# Mutations in an antibody Fv modelled against a KTSC domain-containing protein

The starting design is an antibody Fv set against strands and loops of a KTSC domain-containing protein from Kelleziovirus. Every structure and effect described here is computed by structure prediction, not measured.

Target sequence: MQQAETTRFQRVDGTFGETVEYSTKTGNILAYVDYSKDGASASCTVFTPWKGTSRYYGPRPAAKAEGIVKRHLTTENYSTGEGE

Starting design: VH: QVQLQQSDAELVKPGASVKISCKASGYTFTDYAIHWVKQKPEQGLEWIGYIDPKDGETKYNEKFKGKATLTADKSSSTAYMQLNSLTSEDSAVYFCKMYKISYWGQGTTLTVSS VL: DIVMTQSQKFMSTSLGNRVSVTCKASQNIKRLLAWFQQKPGQSPKTLIYSAKNRASGVPDRFTGSGSGTDFTLTINNVQSEDLAEYFCQQIYSLPNTFGGGTKLEIK

Here is the predicted structure of the unmutated complex.
């Protein structure tokens, strides 16, 4: 069911917080969580690889953004849009 | 082997409509969206829209709303694009592509001439 | 709409050389960038997805790099069959816009 891997990035100049990428081992991108500098809030973007589409959710408490991504990652609507 | 086979070239008069087909084989048709792309010489590639064959959901580039209508027939594994009120600006090569890497149709040339 | 810019319309090189095709997005698109090859008279073919992942069957002399706004397709050891036009496309948001293309000539 869950096939996502997590990669963390710190933004180059330190002006913004971390970005967390969720992707498959074959390189399909499933989601991003973009944290504020203090980590208290985040925005997120989720991707539907088999459609080639995305949805953006603006800034909100970090736990809410994380919940949106977790729901997206656990649903079957992204099932096998693996690259290849 | 995945294949997207498009219908033959069309020569039509201004004001007419045309329906271009894209027959899919080699995979489960309802698993992936079909995207449509327009290519004109000197103007490059433009994304038209997609259809999800599973439920018929469509999204269109605003530029093509009213011009293009996307449909799909699950029983024949075929996606269609109808272009209405044709003008010379619609003369182009049109591609279907399945959302998965490396699978484009061969293209359908549309020539709109009076 | 996100504007994708390929500033090099034409490039010329010799067999065996290395070339780099660039693509710039008008806003951060993370890694949601694909590269396509279109040979004369043919439909496009996907080379790279997610900025750096090679599509199945693509020779490893093609590599993609970059993230955010600046992306590069590098072709090492250029072969005669690499005569083509190369396009980038962002799939970060709809409409999924393309770059204007870069035509590669082989001397």
């Amino acid at each position: 069911m869950q096939q996502a891997e997590t990669t963390r990035f710190q933004r180059v100049d330190g002006t913004f917080g971390e970005t967390v990428e969720y992707s498959t081992k074959t390189g399909n991108i499933l989601a991003y969580v973009d944290y504020s500098k203090d980590g208290a809030s985040a925005s997120c973007t989720v991707f539907t690889p088999w459609k080639g589409t995305s949805r953006y959710y603006g800034p909100r408490p970090a736990a809410k953004a994380e919940g949106i991504v977790k729901r997206h990652l656990t649903t079957e609507n992204y099932s096998t849009g693996e690259g290849e | 082997q995945v294949q997207l086979q498009q219908s033959d070239a069309e020569l039509v008069k201004p004001g007419a409509s045309v329906k271009i087909s894209c027959k899919a084989s080699g995979y489960t048709f309802t698993d992936y969206a079909i995207h449509w792309v327009k290519q004109k010489p000197e103007q490059g590639l433009e994304w038209i829209g997609y259809i999800d064959p599973k439920d018929g959901e469509t999204k269109y580039n605003e530029k093509f709303k009213g011009k293009a209508t996307l449909t799909a027939d699950k029983s024949s594994s075929t996606a269609y694009m109808q272009l209405n009120s044709l003008t010379s600006e619609d003369s182009a090569v049109y591609f279907c592509k399945m959302y998965k890497i490396s699978y484009w149709g061969q293209g359908t040339t549309l020539t709109v001439s009076s | 709409d996100i504007v994708m810019t390929q500033s090099q319309k034409f490039m010329s090189t010799s067999l065996g050389n290395r070339v780099s095709v660039t693509c710039k997005a008008s806003q951060n698109i993370k890694r949601l960038l694909a590269w396509f090859q279109q040979k004369p008279g043919q439909s496009p073919k996907t080379l790279i997805y997610s900025a750096k992942n090679r599509a199945s069957g693509v020779p490893d002399r093609f590599t993609g790099s970059g993230s955010g706004t600046d992306f590069t397709l590098t072709i090492n050891n250029v072969q005669s069959e690499d005569l083509a036009e190369y396009f980038c496309q962002q799939i970060y948001s709809l409409p999924n816009t393309f770059g204007g293309g870069t035509k590669l000539e082989i001397k």

Numbering is sequential along each chain, and binder residues are marked VH or VL. VH surrounds the target loop bearing Trp50 and Lys51. VH Ala33 and His35 hydrogen-bond to its backbone, while VH Asp52 and Glu57 form salt bridges with the lysine. VL covers target Ile29, Tyr32 and Phe47, with salt bridges from VL Lys30 and Arg31 to target Asp34 and Glu21, respectively. Each step is compared with the parent, the best design up to that point.

## Step 1: VL Lys53

Lysine in place of VL Asn53, in CDR-L2, is predicted to destabilize the complex. Both residues only graze target Thr26 and Gly27, so the contacts do not explain the loss. The starting design remains the parent.

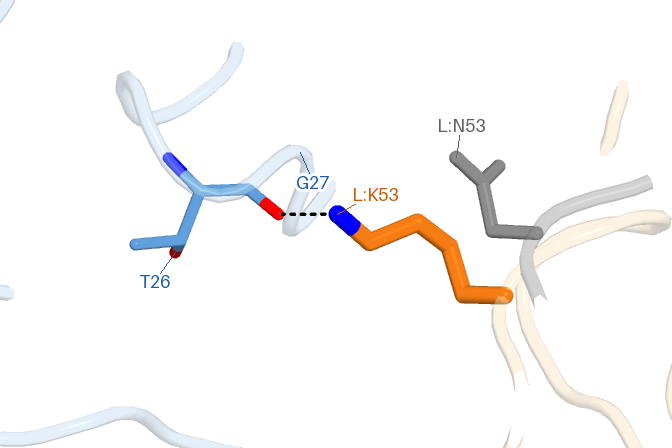
Lysine (orange) in place of VL Asn53 (gray), with target Thr26 and Gly27 (blue). Dashes in these pictures mark polar contacts in a single prediction; the text goes by what most predictions agree on, which may be fewer bonds.

## Step 2: VH Leu50 and VL Ile32

With leucine in place of VH Tyr50 (CDR-H2) and isoleucine in place of VL Leu32 (CDR-L1), the Fv is predicted to bind more weakly. The isoleucine still covers target Ile29, Tyr32 and Phe47, but VH Leu50 scarcely reaches target Lys51 and Thr53, where the tyrosine rested. Lost ring packing is a plausible cause. Neither mutation is kept.

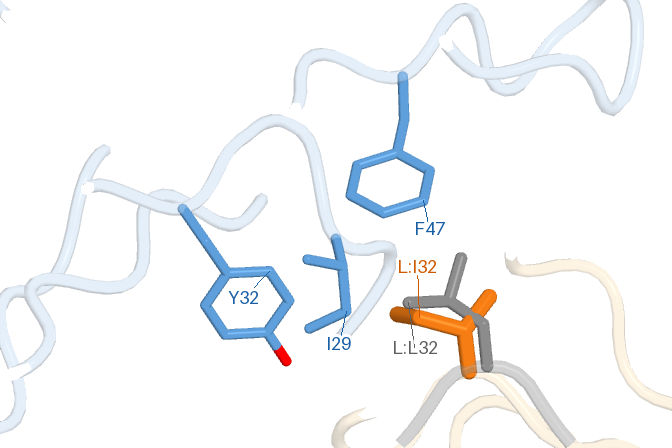
Isoleucine in place of VL Leu32, with target Ile29, Tyr32 and Phe47.

## Step 3: VH Arg32 and VL Arg53

Arginine in place of both VH Tyr32 (CDR-H1) and VL Asn53 is predicted to destabilize the complex, and the parent stands. VH Arg32 preserves packing against target Trp50, while VL Arg53 skims target Lys25, Thr26 and Gly27. Together with step 1, this may mean that positive charge is unwelcome near that target lysine.

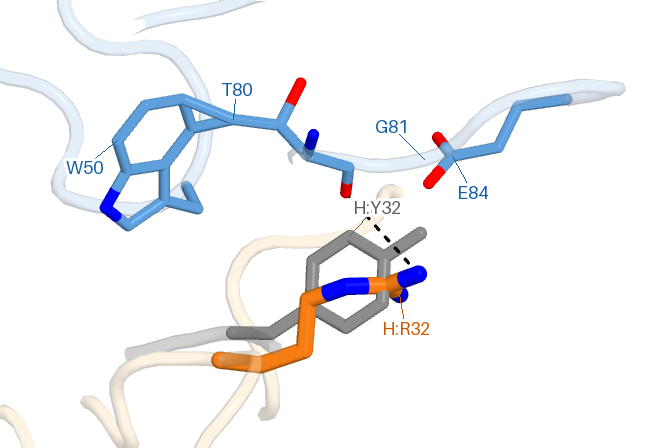
Arginine in place of VH Tyr32, with target Trp50, Thr80, Gly81 and Glu84.

## Step 4: VH Pro50 and VL Leu92

The variant with proline in place of VH Tyr50 and leucine in place of VL Tyr92 (CDR-L3) is predicted to bind far more weakly and is dropped. In the parent, the VH ring meets target Lys51 and Thr53, and the VL ring meets target Phe47. The variant cannot be placed reliably, so its contacts are unknown, although proline might distort the VH backbone.

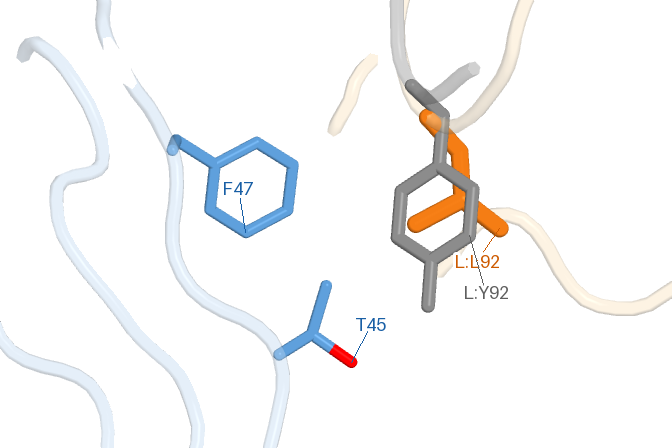
Leucine in place of VL Tyr92, with target Thr45 and Phe47.

## Step 5: VH His32 and VH Phe50

Histidine in place of VH Tyr32 and phenylalanine in place of VH Tyr50 leave predicted binding about the same. Histidine makes little contact with target Trp50, while phenylalanine retains the packing against target Lys51 and Thr53. At VH position 50, the ring appears to matter more than the hydroxyl. The parent is retained.

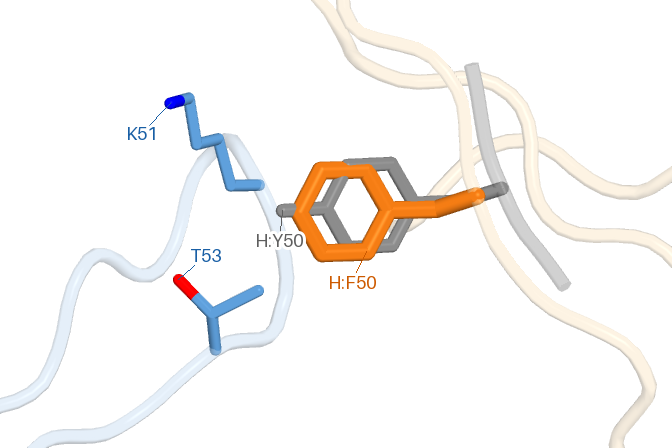
Phenylalanine in place of VH Tyr50, with target Lys51 and Thr53.

## Step 6: VH Asp50 and VL Gln53

Aspartate in place of VH Tyr50, with glutamine in place of VL Asn53, is predicted to destabilize the complex greatly. No dependable binding geometry emerges, and both are discarded. A short carboxylate is probably a poor substitute for a ring lying against target Lys51 and Thr53, even though its charge complements the lysine.

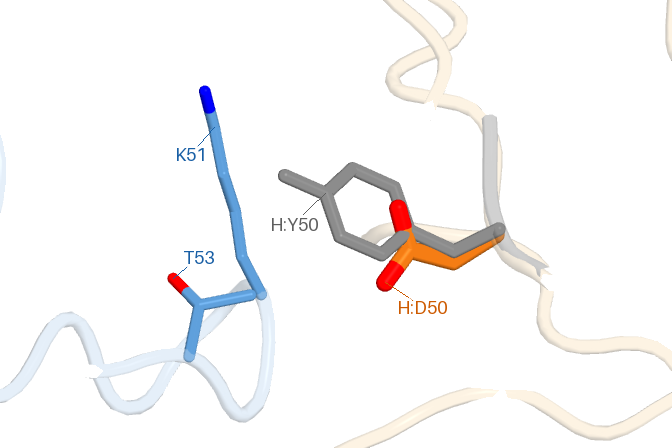
Aspartate in place of VH Tyr50, overlaid on the parent's pose, with target Lys51 and Thr53.

## Step 7: VL Met32 and VL Tyr50

With methionine in place of VL Leu32 and tyrosine in place of VL Ser50 (CDR-L2), the Fv is predicted to bind more tightly and becomes the parent. Methionine covers the same hydrophobic patch as leucine. Tyrosine keeps serine's contact with target Ile29, adds packing against Asn28, and hydrogen-bonds to the backbone of Ile29 instead of Gly27.

Elsewhere, VL Arg31 gains contact with target Ile29 and VL Tyr92 hydrogen-bonds to target Thr45, while VL Tyr49 releases target Thr26 and Gly27. Fuller enclosure of target Ile29 may explain the gain, but neither mutation is tested alone.

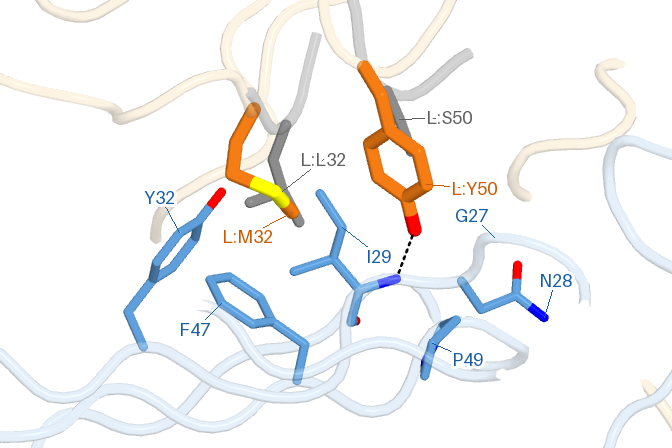
Methionine in place of VL Leu32 and tyrosine in place of VL Ser50, with target Gly27, Asn28, Ile29, Tyr32 and Phe47.

## Step 8: VH Phe100 and VL Tyr30

Phenylalanine in place of VH Lys100 (CDR-H3) and tyrosine in place of VL Lys30 (CDR-L1) are together predicted to stabilize the complex. Both are carried forward. The phenylalanine exchanges a hydrogen bond to target Asn28 for packing against that residue and Pro49. The tyrosine still contacts target Thr19 and Tyr32, and replaces the salt bridge to Asp34 with packing and a hydrogen bond. VL Asn28 also comes against target Arg11. Rigid rings may cover these surfaces better than flexible lysines, though their separate contributions are unknown.

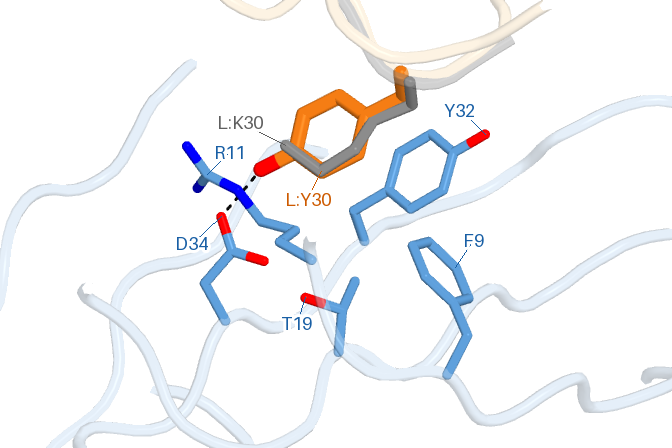
Tyrosine in place of VL Lys30, with target Arg11, Thr19, Tyr32 and Asp34.

## Step 9: VL Arg30 and VL Ser50

Given arginine in place of VL Tyr30 and serine in place of VL Tyr50, the Fv is predicted to bind much more weakly. Arginine restores the salt bridge to target Asp34 but brings positive charge close to target Arg11. Serine bonds to the backbone of target Gly27 and gives up the ring's packing along that loop. Repulsion and lost packing may both contribute, and the tyrosines stay.

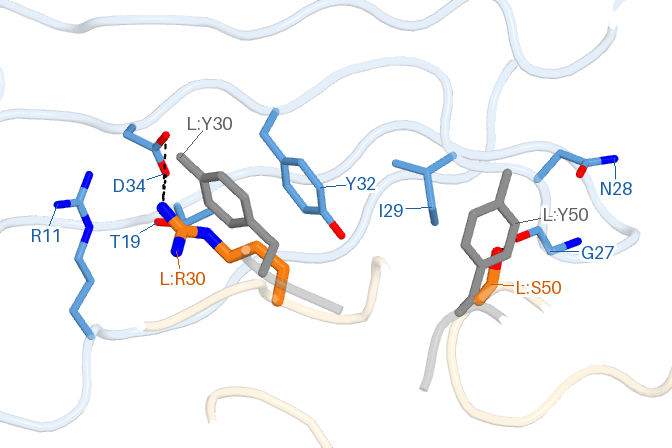
Arginine in place of VL Tyr30 and serine in place of VL Tyr50, with target Arg11, Gly27, Ile29 and Asp34.

## Step 10: VH Gly50 and VL Val30

Glycine in place of VH Tyr50 and valine in place of VL Tyr30 are predicted to destabilize the complex and are not kept. Glycine loses target Thr53, which VH Lys59 now contacts. Valine lies against target Phe9 and Tyr32 but no longer engages Thr19 or Asp34. Either lost ring could be responsible.

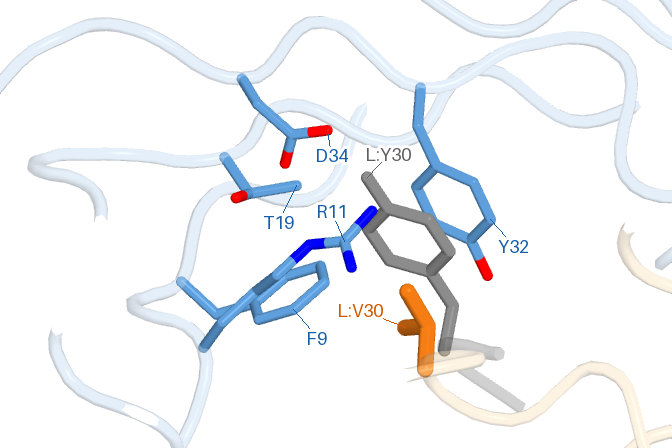
Valine in place of VL Tyr30, with target Phe9, Thr19, Tyr32 and Asp34.

## Step 11: VL Tyr28

Tyrosine in place of VL Asn28, in CDR-L1, is predicted to stabilize the complex, giving a new parent. Asparagine contacts only target Arg11, whereas tyrosine spans Arg11 and Asp13. The gain belongs to this mutation alone and comes despite VL Tyr30 losing contact with target Thr19. A broad ring with a polar tip plausibly suits this charged loop.

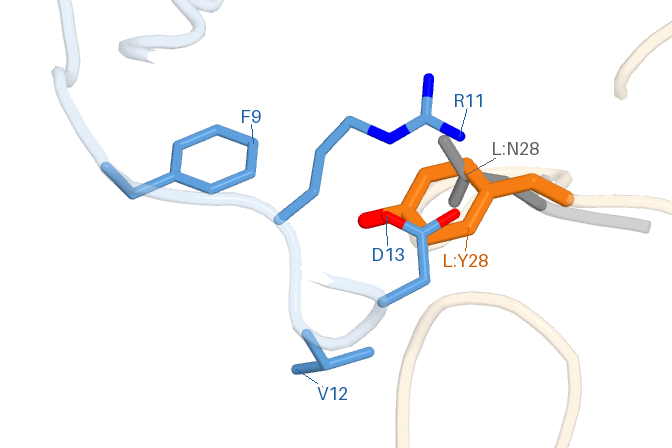
Tyrosine in place of VL Asn28, with target Phe9, Arg11, Val12 and Asp13.

## Step 12: VH Val31 and VH Tyr52

Predicted binding is essentially unchanged with valine in place of VH Asp31 (CDR-H1) and tyrosine in place of VH Asp52 (CDR-H2). VH position 31 stays at the fringe of target Trp50. The tyrosine rests against target Lys51 without the aspartate's salt bridge, which suggests that this bridge is replaceable. Neither mutation is adopted.

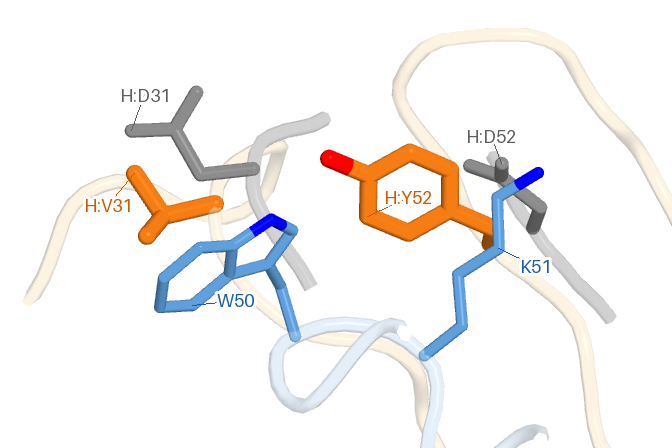
Tyrosine in place of VH Asp52 and valine in place of VH Asp31, with target Trp50 and Lys51.

## Step 13: VH Gln57 and VL Gln28

With glutamine in place of both VH Glu57 (CDR-H2) and VL Tyr28, the Fv is predicted to bind more weakly. The glutamate's salt bridge to target Lys51 becomes a hydrogen bond, while VL Gln28 loses target Asp13 and only brushes Arg11. The two effects cannot be separated, and the parent stands.

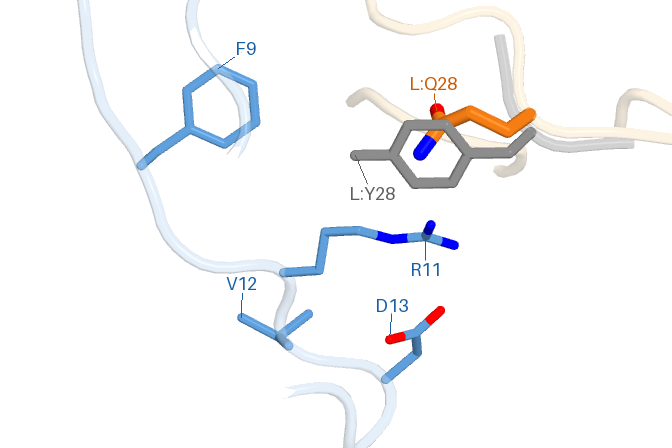
Glutamine in place of VL Tyr28, with target Arg11 and Asp13.

## Step 14: VH Leu32 and VH Met99

Leucine in place of VH Tyr32 and methionine in place of VH Tyr99 (CDR-H3) have little effect on predicted stability and are not retained. Leucine maintains contact with target Trp50, which VH Phe100 now also reaches. Methionine keeps target Gly52 but loses Pro49. Nonaromatic packing seems adequate at both positions.

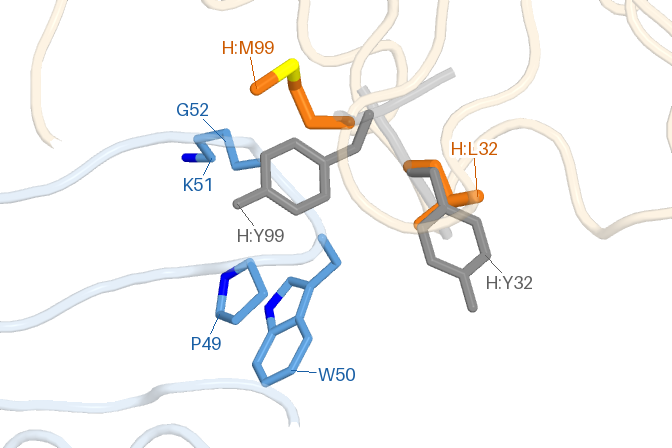
Methionine in place of VH Tyr99 and leucine in place of VH Tyr32, with target Pro49 through Gly52.

## Step 15: VH Gly50 and VL Ile50

Glycine in place of VH Tyr50, combined with isoleucine in place of VL Tyr50, is predicted to destabilize the complex severely. Glycine leaves target Lys51 and Thr53, although VH Lys59 again picks up the threonine. Isoleucine still touches target Ile29 but lacks the hydrogen bond to its backbone and the contact with Asn28. VL Arg31 also loses target Ile29. Weakening the hold on both target loops may explain the size of the effect. The variant is discarded.

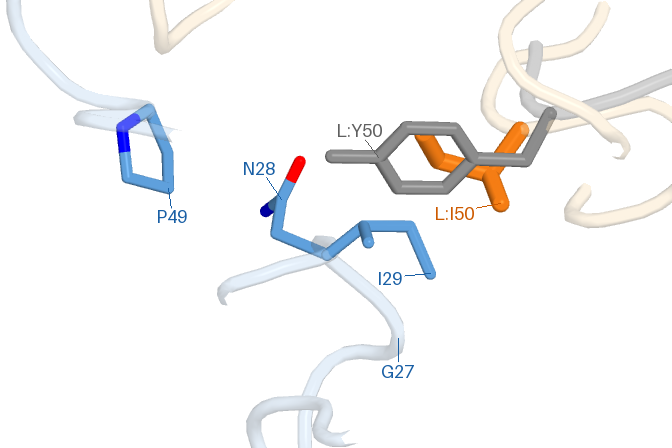
Isoleucine in place of VL Tyr50, with target Gly27, Asn28, Ile29 and Pro49.

## Step 16: VH Val99 and VL His92

The Fv with valine in place of VH Tyr99 and histidine in place of VL Tyr92 is predicted to bind about as tightly as the parent, which is kept. Valine retains target Pro49 and trades Gly52 for Trp50 and Lys51. Histidine preserves the packing against target Phe47 and the backbone hydrogen bond to Ser54, but loses Thr45. That contact appears dispensable, unless the valine compensates.

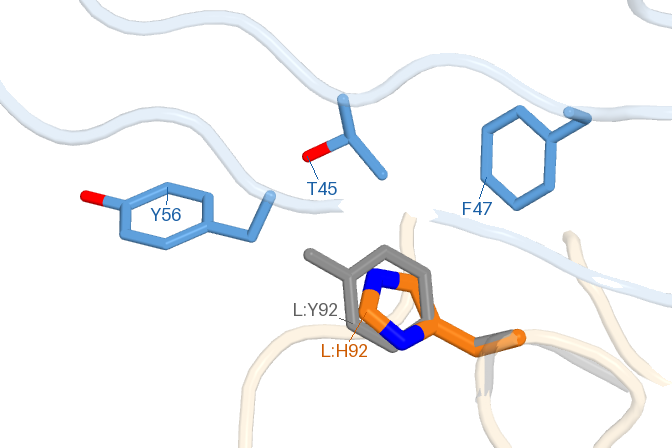
Histidine in place of VL Tyr92, with target Thr45, Phe47 and Tyr56.

## Step 17: VL Gly28 and VL Gly93

Glycine in place of both VL Tyr28 and VL Ser93 (CDR-L3) is predicted to destabilize the complex, so neither is kept. Packing against target Arg11 and Asp13 disappears, while VL position 93 remains in marginal contact with target Ser54. The missing ring is the likelier cause, although added backbone flexibility could contribute.

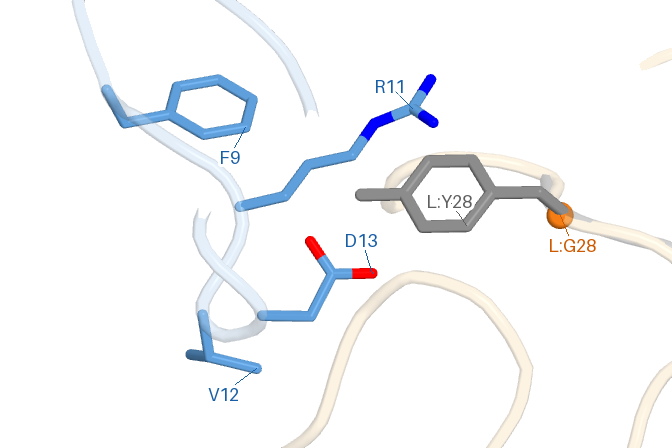
Glycine in place of VL Tyr28, with target Arg11 and Asp13.

## Step 18: VL Phe28 and VL Leu92

With phenylalanine in place of VL Tyr28 and leucine in place of VL Tyr92, the Fv is predicted to bind more weakly and is set aside. Phenylalanine still spans target Arg11 and Asp13. Leucine keeps target Phe47 and Ser54 and loses Thr45, just as histidine does in step 16, so contacts alone do not explain the result. The hydroxyl at VL position 28 or a ring at VL position 92 may matter.

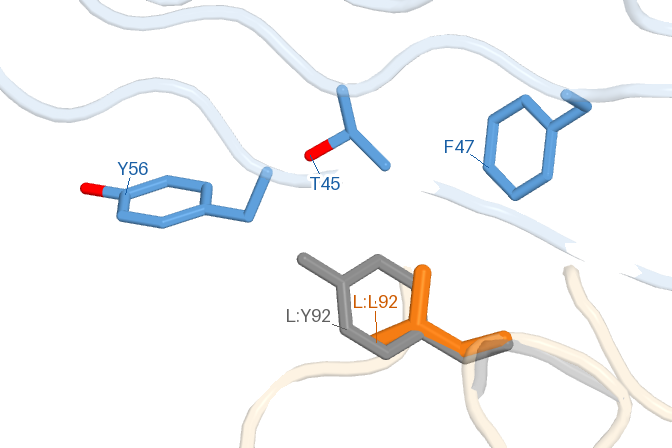
Leucine in place of VL Tyr92, with target Thr45, Phe47 and Tyr56.

## The final design and what the predictions favor

The best design is the one formed in step 11, which is predicted to bind far more tightly than the start. It carries the new residues VH Phe100 and VL Tyr28, Tyr30, Met32 and Tyr50.

Final design: VH: QVQLQQSDAELVKPGASVKISCKASGYTFTDYAIHWVKQKPEQGLEWIGYIDPKDGETKYNEKFKGKATLTADKSSSTAYMQLNSLTSEDSAVYFCKMYFISYWGQGTTLTVSS VL: DIVMTQSQKFMSTSLGNRVSVTCKASQYIYRMLAWFQQKPGQSPKTLIYYAKNRASGVPDRFTGSGSGTDFTLTINNVQSEDLAEYFCQQIYSLPNTFGGGTKLEIK

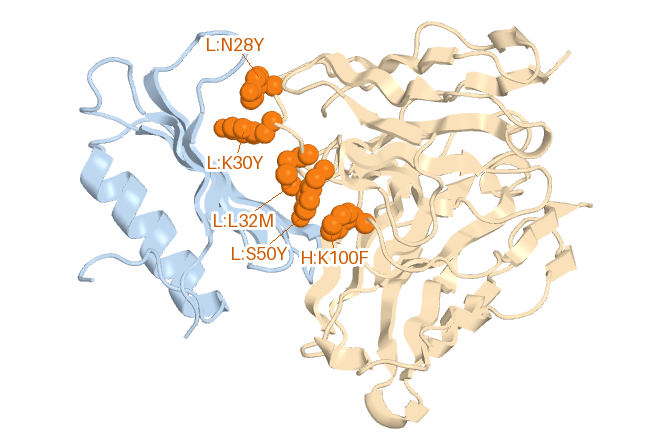
The final complex, with the target pale blue, the binder pale orange and side chains that differ from the start as orange spheres.

In VL, the predictions favor rings that combine packing with a polar group: Tyr28 against target Arg11 and Asp13, Tyr30 against target Tyr32 and Asp34, and Tyr50 along target Asn28 and Ile29. Only the first is supported by an isolated mutation. Hydrophobic VL Met32 and a ring at VL position 92 cover the patch around target Phe47, while VL Arg31 pairs with target Glu21.

In VH, the favored design holds the target's Trp50 and Lys51 through hydrogen bonds to their backbone, an aromatic ring at VH position 50 and a nearby carboxylate from VH Glu57. VH Phe100 belongs to a favorable pair, but its own share is uncertain. VH positions 31, 32, 52 and 99 tolerate some substitutions without predicted gain.

The predictions argue against small or aliphatic replacements at position 50 of either chain, against shrinking VL Tyr28 or Tyr30, and against positive charge at VL positions 30 and 53. Overall, they favor broad packing with hydrogen bonds, even where it costs a salt bridge.